The target is an RNA polymerase sigma-70 region 4 domain-containing protein from Ligilactobacillus agilis.

Target sequence: MSKFEENKRFLLGYRKIMDKIERLEEKLKVLTDRYELKAQAYSDEPKGGRPATLEDMVIQKEKLESRIAAYYSKSRAIRDKFEKAAEKMDNQTEARILDYYFFEGMTLEQIADELGYTVRHVSRLYHHGLSVIDL

Starting minibinder: MDFSGMSAEQLDAVERSLARLIKALSARLRSGSLSADERAAINAAHTVLIAWYFAADSELEAALASSGGAYHRRRRRRRRRRRRRRRRRRRR

This is the structural model for those sequences.
Amino acid sequence: MSKFEENKRFLLGYRKIMDKIERLEEKLKVLTDRYELKAQAYSDEPKGGRPATLEDMVIQKEKLESRIAAYYSKSRAIRDKFEKAAEKMDNQTEARILDYYFFEGMTLEQIADELGYTVRHVSRLYHHGLSVIDL
Amino acid sequence: MDFSGMSAEQLDAVERSLARLIKALSARLRSGSLSADERAAINAAHTVLIAWYFAADSELEAALASSGGAYHRRRRRRRRRRRRRRRRRRRR
Repeated sequence: MSKFEENKRFLLGYRKIMDKIERLEEKLKVLTDRYELKAQAYSDEPKGGRPATLEDMVIQKEKLESRIAAYYSKSRAIRDKFEKAAEKMDNQTEARILDYYFFEGMTLEQIADELGYTVRHVSRLYHHGLSVIDL
Repeated sequence: MDFSGMSAEQLDAVERSLARLIKALSARLRSGSLSADERAAINAAHTVLIAWYFAADSELEAALASSGGAYHRRRRRRRRRRRRRRRRRRRR
């Protein structure tokens, strides 16, 4: 596999992790919403211990929060590795294009508009930058 | 409900539809305008939809693990705009 393809695969890993986080955050919203509705019903009652179903919901929620935190840590590791490699690049415009594309989620057309370049010029810099970055 | 045999694309569509319905029912349950009978019916539906949501999501994760993640390309386009906004704020 070429350096271009290897580097592209590595940086796309960031997107895959962020997509996973978004799915897990939606699950967390579902669990949190269920917990709050059930907990509200119990707050209107006289004394009694918290039911086992509410305790199980807290455990499920905490496990999910821990998974999300672990994925955020992995995403930061990829970003940190990119930032260190990008600082060493000869062409800092190429580094900025890679940052916009992989971490900001911009299309090459959007990057061209942002930087005041043609799409063709951005595409060349994208391809060259990905071929030379040392990840 | 049984989600086995569905494609990753189908499972994602189901999961998103369930999330929308769950959100709508949660909003109804938080309103003060429900009769006791209405609240019980909506609560029962809410419970079932949440169970289906997690079952569908479990099947989707299994499908993505075996297929190599072809579905992610479409979801990635929708999420680029949201992540772009967050990262720009954090970087500045």

Every structure and outcome here reflects a computational prediction of the interface rather than a laboratory measurement.

## Step 1: Positions 50, 53 and 80

With the binder substitutions I50→V, Y53→E and R80→V, the modelled interface deteriorates. Neither the starting design nor this variant can be placed reliably on the target, so contacts offer no explanation. The starting design remains the running best.

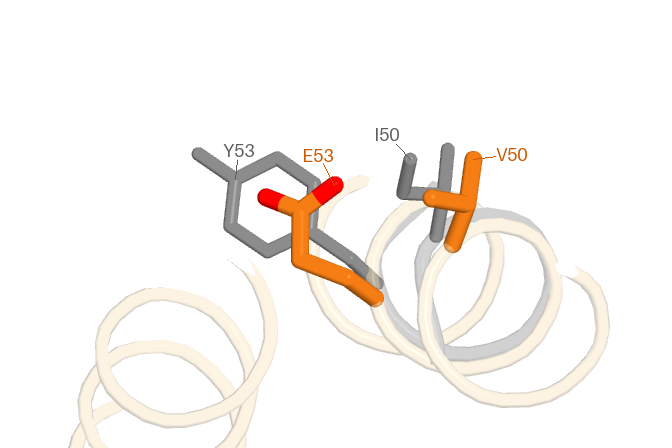
Y53→E and I50→V, with old side chains gray and new ones orange; target residues, blue in these close-ups, are too distant to appear. Dashes in these pictures mark polar contacts in a single prediction; the discussion ignores those that don't recur across predictions.

## Step 2: Positions 53, 76 and 87

The modelled interface deteriorates when Y53→F, R76→K and R87→F are combined. The binder loses a hydroxyl and a positive charge, but its placement is too uncertain to connect either loss to the result.

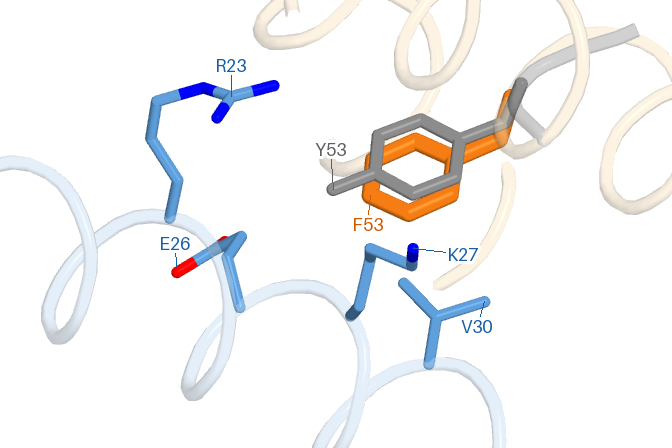
Y53→F with target R23, E26, K27 and V30.

## Step 3: Positions 47, 76 and 79

T47→A, R76→K and R79→F leave the modelled interface about level. The new F79 rests against target M18, a reasonable hydrophobic pairing, while A47 and K76 find no consistent partner. The set is not kept.

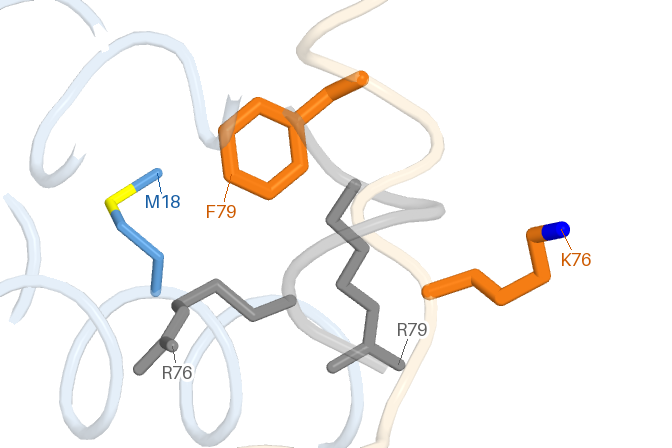
R79→F and R76→K with target M18.

## Step 4: Positions 30, 80 and 87

Under R30→L, R80→Y and R87→Y, the modelled interface deteriorates. Arginines in the binder's first and third helices give way to uncharged residues, yet no dependable pose emerges to show which change matters.

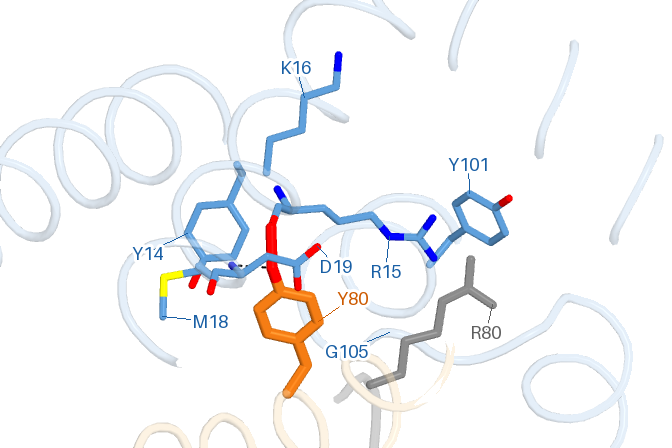
R80→Y with target residues including Y14, R15, M18 and G105.

## Step 5: Position 46

H46→A makes the modelled interface deteriorate. The effect belongs to this one truncation in the second helix, although the unresolved pose leaves the histidine's role unknown.

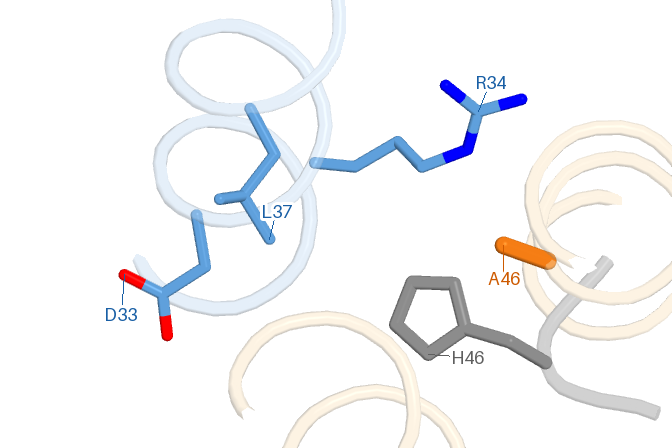
H46→A with target D33, R34 and L37.

## Step 6: Position 87

After R87→M, the modelled interface is essentially unchanged. Removing this charge near the binder's C terminus does not settle its placement, and the starting design is still the running best.

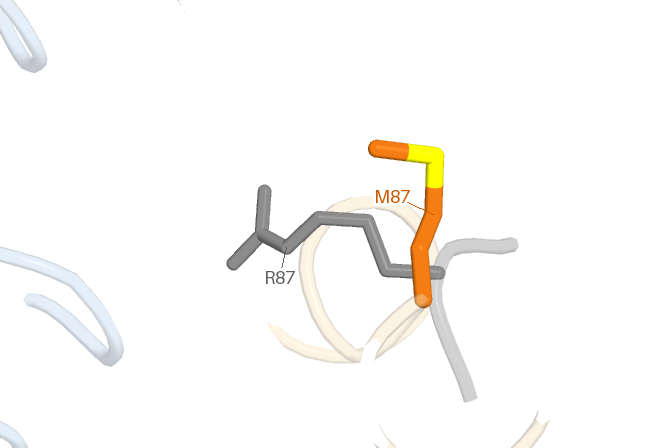
R87→M, with no target residue near enough to draw.

## Step 7: Position 54

With F54→L, the modelled interface improves greatly. The binder now adopts a defined pose, in which L54, on the second helix, lightly brushes target K27, L31 and R34.

Such faint contact hardly accounts for so large a gain. One inference is that the rigid phenyl ring obstructs the meeting of the helices, whereas the smaller leucine stays hydrophobic and lets its neighbours reach the target. This variant becomes the running best.

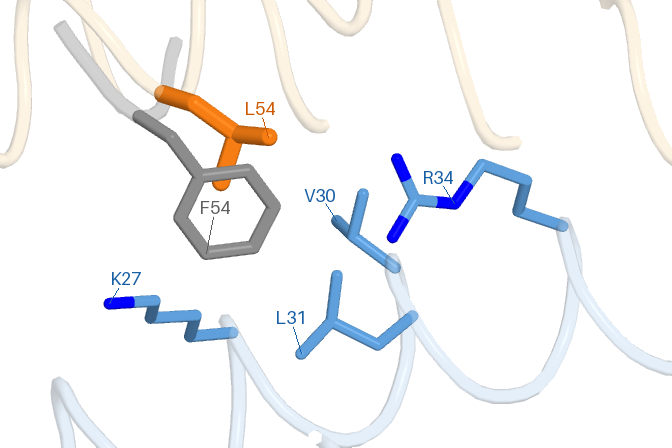
F54→L with target K27, V30, L31 and R34.

## Step 8: Position 29

L29→V causes the modelled interface to deteriorate sharply. In the running best, L29 on the first helix packs against target L37; valine, a carbon shorter, only grazes it. The pose moves, and closer packing of binder L60 on target R23 does not compensate. Leucine's reach appears important here, so L29 stays.

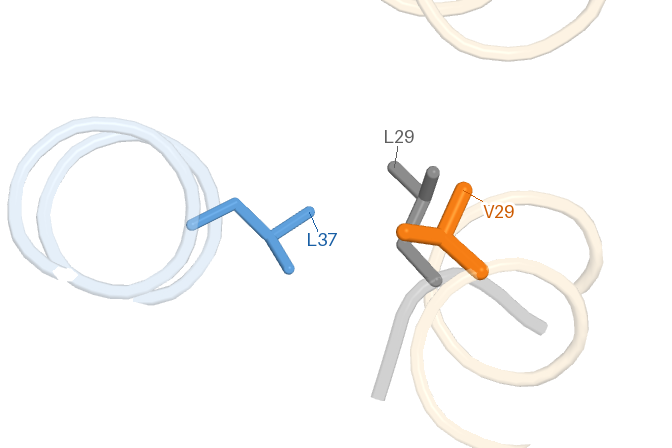
L29→V with target L37.

## Step 9: Positions 60, 61 and 76

The combination L60→K, E61→F and R76→H makes the modelled interface deteriorate severely, and the defined pose is lost. Beforehand, binder E61 forms salt bridges with target K20, R23 and R67, L60 skims target R23, and R76 lies against target R15.

Removing an acid from this basic patch while adding a lysine next door is a plausible cause, though the substitutions cannot be judged separately.

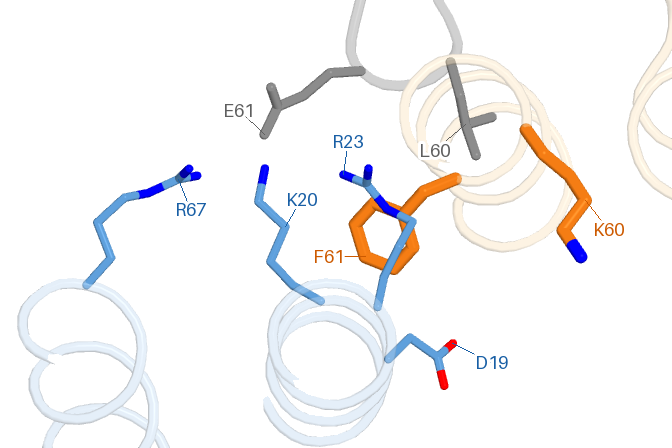
E61→F and L60→K, overlaid on the earlier pose, with target D19, K20, R23 and R67.

## Step 10: Positions 15, 57 and 61

When E15→K, D57→V and E61→K enter together, the modelled interface deteriorates heavily. In the running best, binder E15 packs against target R23, D57 pairs with target R23 and K27, and E61 pairs with target K20, R23 and R67. The variant has no reliable pose. It removes all these acids and reverses the charge at 15 and 61, probably turning attraction into repulsion.

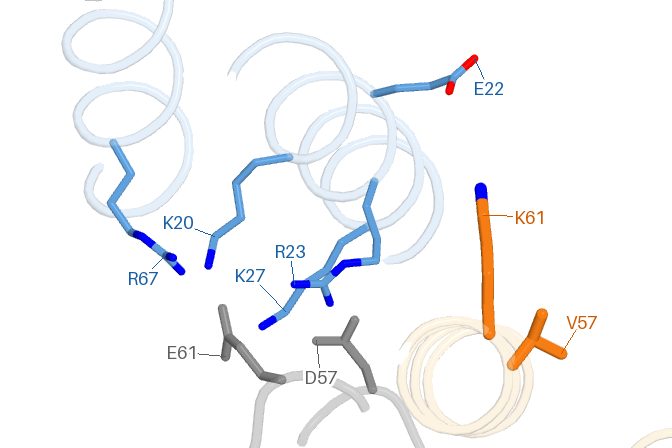
E61→K and D57→V, overlaid on the earlier pose, with target residues including K20, R23, K27 and R67.

## Step 11: Position 76

R76→K has no appreciable effect on the modelled interface. The arginine, on the third helix, presses against target R15 despite their like charges; lysine makes no lasting target contact. As the pose shifts, binder E15 gains a salt bridge to target R23, and L60 packs against the same residue. The arginine's contact thus seems dispensable, but lysine brings no net benefit and is not adopted.

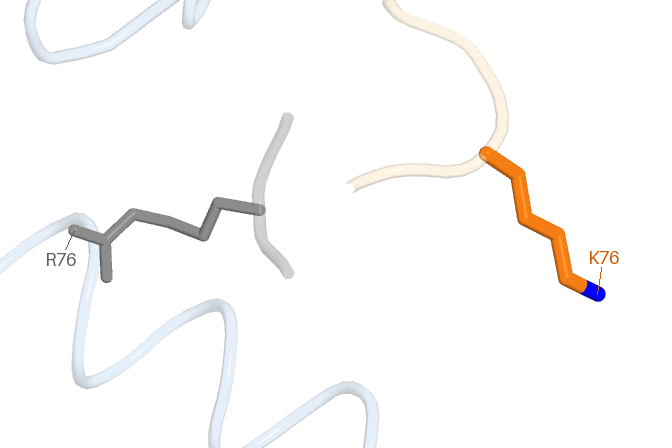
R76→K, with no target residue within drawing range.

## Step 12: Positions 26, 64 and 80

With S26→L, L64→I and R80→G, the modelled interface deteriorates markedly and the binder's placement becomes uncertain. Previously, S26 sits against target D33, L64 just reaches target R23, and R80 hydrogen bonds to the backbone of target G105. A bulky nonpolar group may suit the aspartate poorly, and glycine both removes the hydrogen-bonding side chain and tends to loosen a helix. Either could contribute.

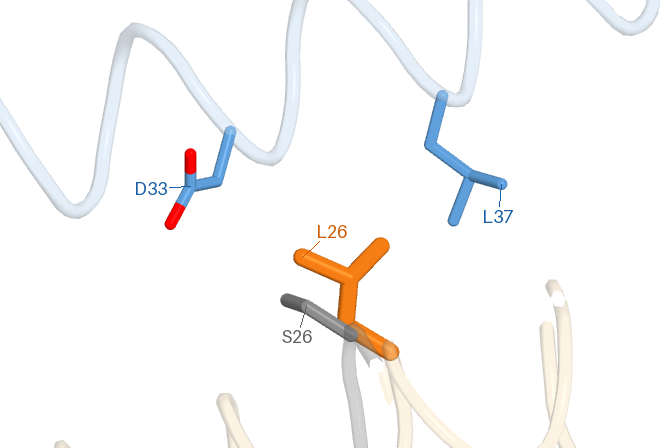
S26→L with target D33 and L37.

## Step 13: Positions 15, 74 and 76

The modelled interface improves with E15→M, R74→G and R76→F. Like the glutamate before it, M15 packs against target R23, and loop position 74 has no persistent contact before or after. Position 76 changes most: where arginine meets the like-charged target R15, phenylalanine nestles among target Y14, R15, M18 and G105, and its backbone hydrogen bonds to target D19.

The pose adjusts, letting binder D57 pack against target K27, while binder R75 lies on target E22 and forms a salt bridge with target E26. An aromatic ring plausibly uses the nonpolar surface of Y14 and M18 better than arginine or lysine can, but its contribution is not isolated. All three substitutions pass into the running best.

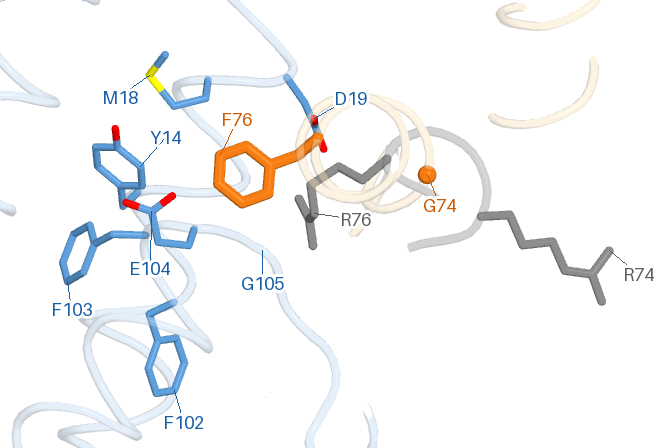
R76→F and R74→G with target residues including Y14, M18, D19 and F103.

## Step 14: Position 58

The modelled interface holds steady under S58→A. Neither side chain engages the target consistently, even though this position adjoins binder D57 in the second helix. The serine is retained.

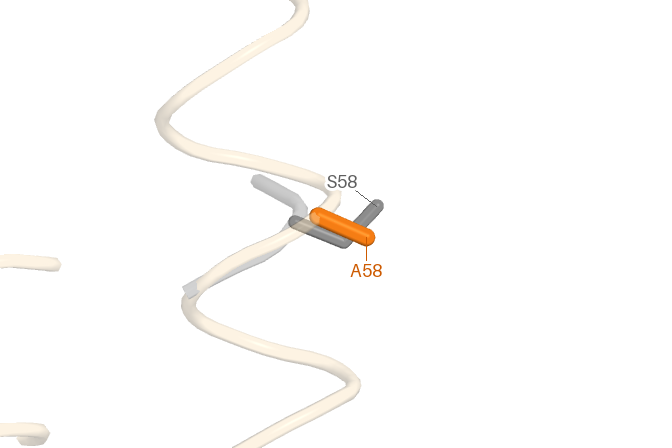
S58→A, with no target residue close enough to show.

## Step 15: Positions 50, 60 and 84

I50→L, L60→R and R84→L make the modelled interface deteriorate steeply, leaving no trustworthy pose. In the running best, I50 packs against target V30 and R34, L60 packs against target R23, and R84 has no regular partner.

As in step 9, a positive charge at position 60 would face an arginine. Repulsion is a reasonable suspicion, but the altered branching at position 50 or the change at 84 could also matter.

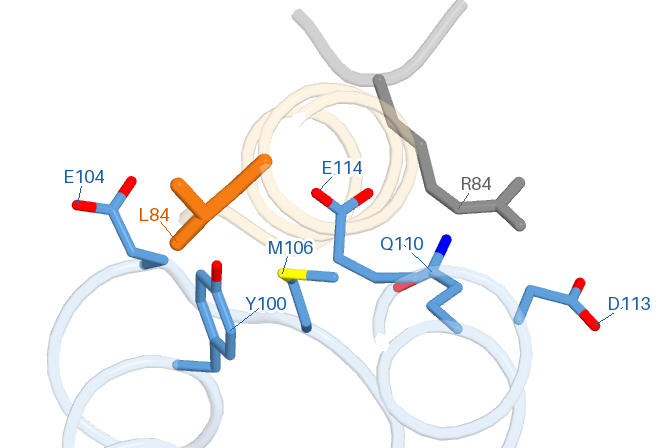
R84→L, overlaid on the earlier pose, with target residues including E104, M106 and Q110.

## Step 16: Positions 12, 53 and 77

On introducing D12→Y, Y53→W and R77→Y, the modelled interface deteriorates greatly and the pose is no longer defined. Binder D12 has only marginal contact with target R23, and R77 sits near the like-charged target R15.

Y53 has more to lose: it packs against target K27 and V30 and hydrogen bonds to target E26 and the backbone of K27. Tryptophan is larger and lacks the hydroxyl, so it may not reproduce this fit, although the accompanying substitutions prevent a firm attribution.

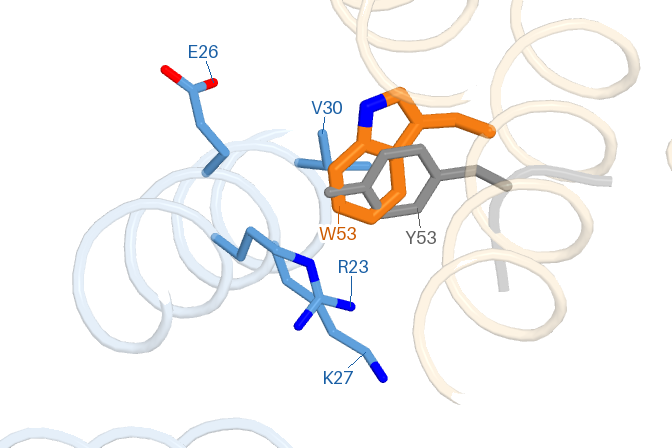
Y53→W with target R23, E26, K27 and V30.

## Step 17: Positions 60, 73 and 80

With L60→F, R73→S and R80→M, the modelled interface improves. F60 keeps the packing against target R23, offering an aromatic face that can suit a guanidinium group. In the loop, S73 lightly touches target D19 and removes a positive charge from beside target R15. M80 packs against target E104, where the arginine only skims target F103 and E104.

Elsewhere, binder Y53 gains packing on target E26, H72 meets target K16, and the R75 backbone hydrogen bonds to target D19, while F76 gives up its packing on target R15 and G105. Less repulsion and closer packing may share the credit. This variant becomes the running best.

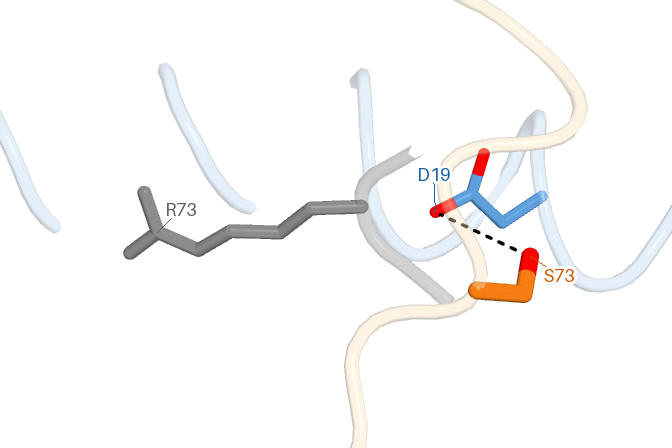
R73→S with target D19.

## The resulting design

The design from step 17 is the best overall, with a confidently predicted interface far better than that of the start. It carries E15→M, F54→L, L60→F, R73→S, R74→G, R76→F and R80→M.

Final sequence: MDFSGMSAEQLDAVMRSLARLIKALSARLRSGSLSADERAAINAAHTVLIAWYLAADSEFEAALASSGGAYHSGRFRRRMRRRRRRRRRRRR

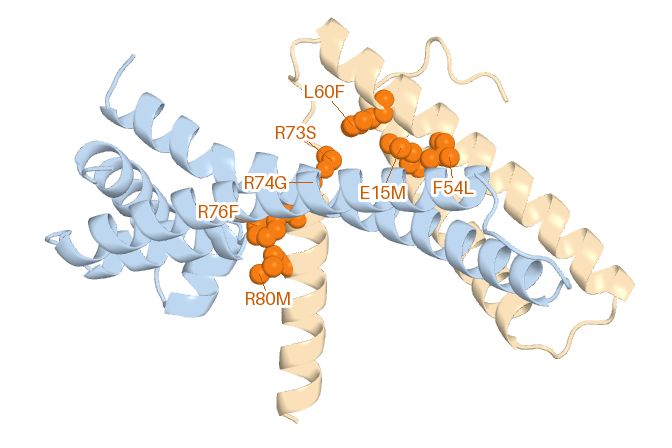
The whole complex, with the target pale blue, the binder pale orange and the side chains that differ from the start as orange spheres.

## What the target favors

The predictions favor well-sized hydrophobic residues along the target helix bearing V30, L31 and L37. Single substitutions give the firmest evidence: leucine rather than phenylalanine at binder position 54, facing target L31, and leucine rather than valine at 29, facing target L37. Binder I22 and I50 cover target V30, while Y53 combines packing with hydrogen bonding around target E26 and K27.

They also favor matched charges. Binder D57 and E61 supply acids for the patch of target K20, R23 and K27, with uncharged F60 against R23. Binder R75 and R79 pair with target E26 and E22, respectively, and binder R30 pairs with target D33 and E36, beside a hydrogen bond from the small, polar S26 to D33.

Near the start of the third helix, the best model has aromatic F76 against target Y14, M18 and F103, with the backbone of binder residues 74 to 76 hydrogen bonding to target D19. Farther along, M80 lies on target E104.

The predictions argue against removing the acids at 57 and 61, placing positive charge at 60 or 61, replacing Y53, or crowding the surroundings of target R15 with arginines. These cautions rest on grouped substitutions and are less certain than the preferences at 29 and 54.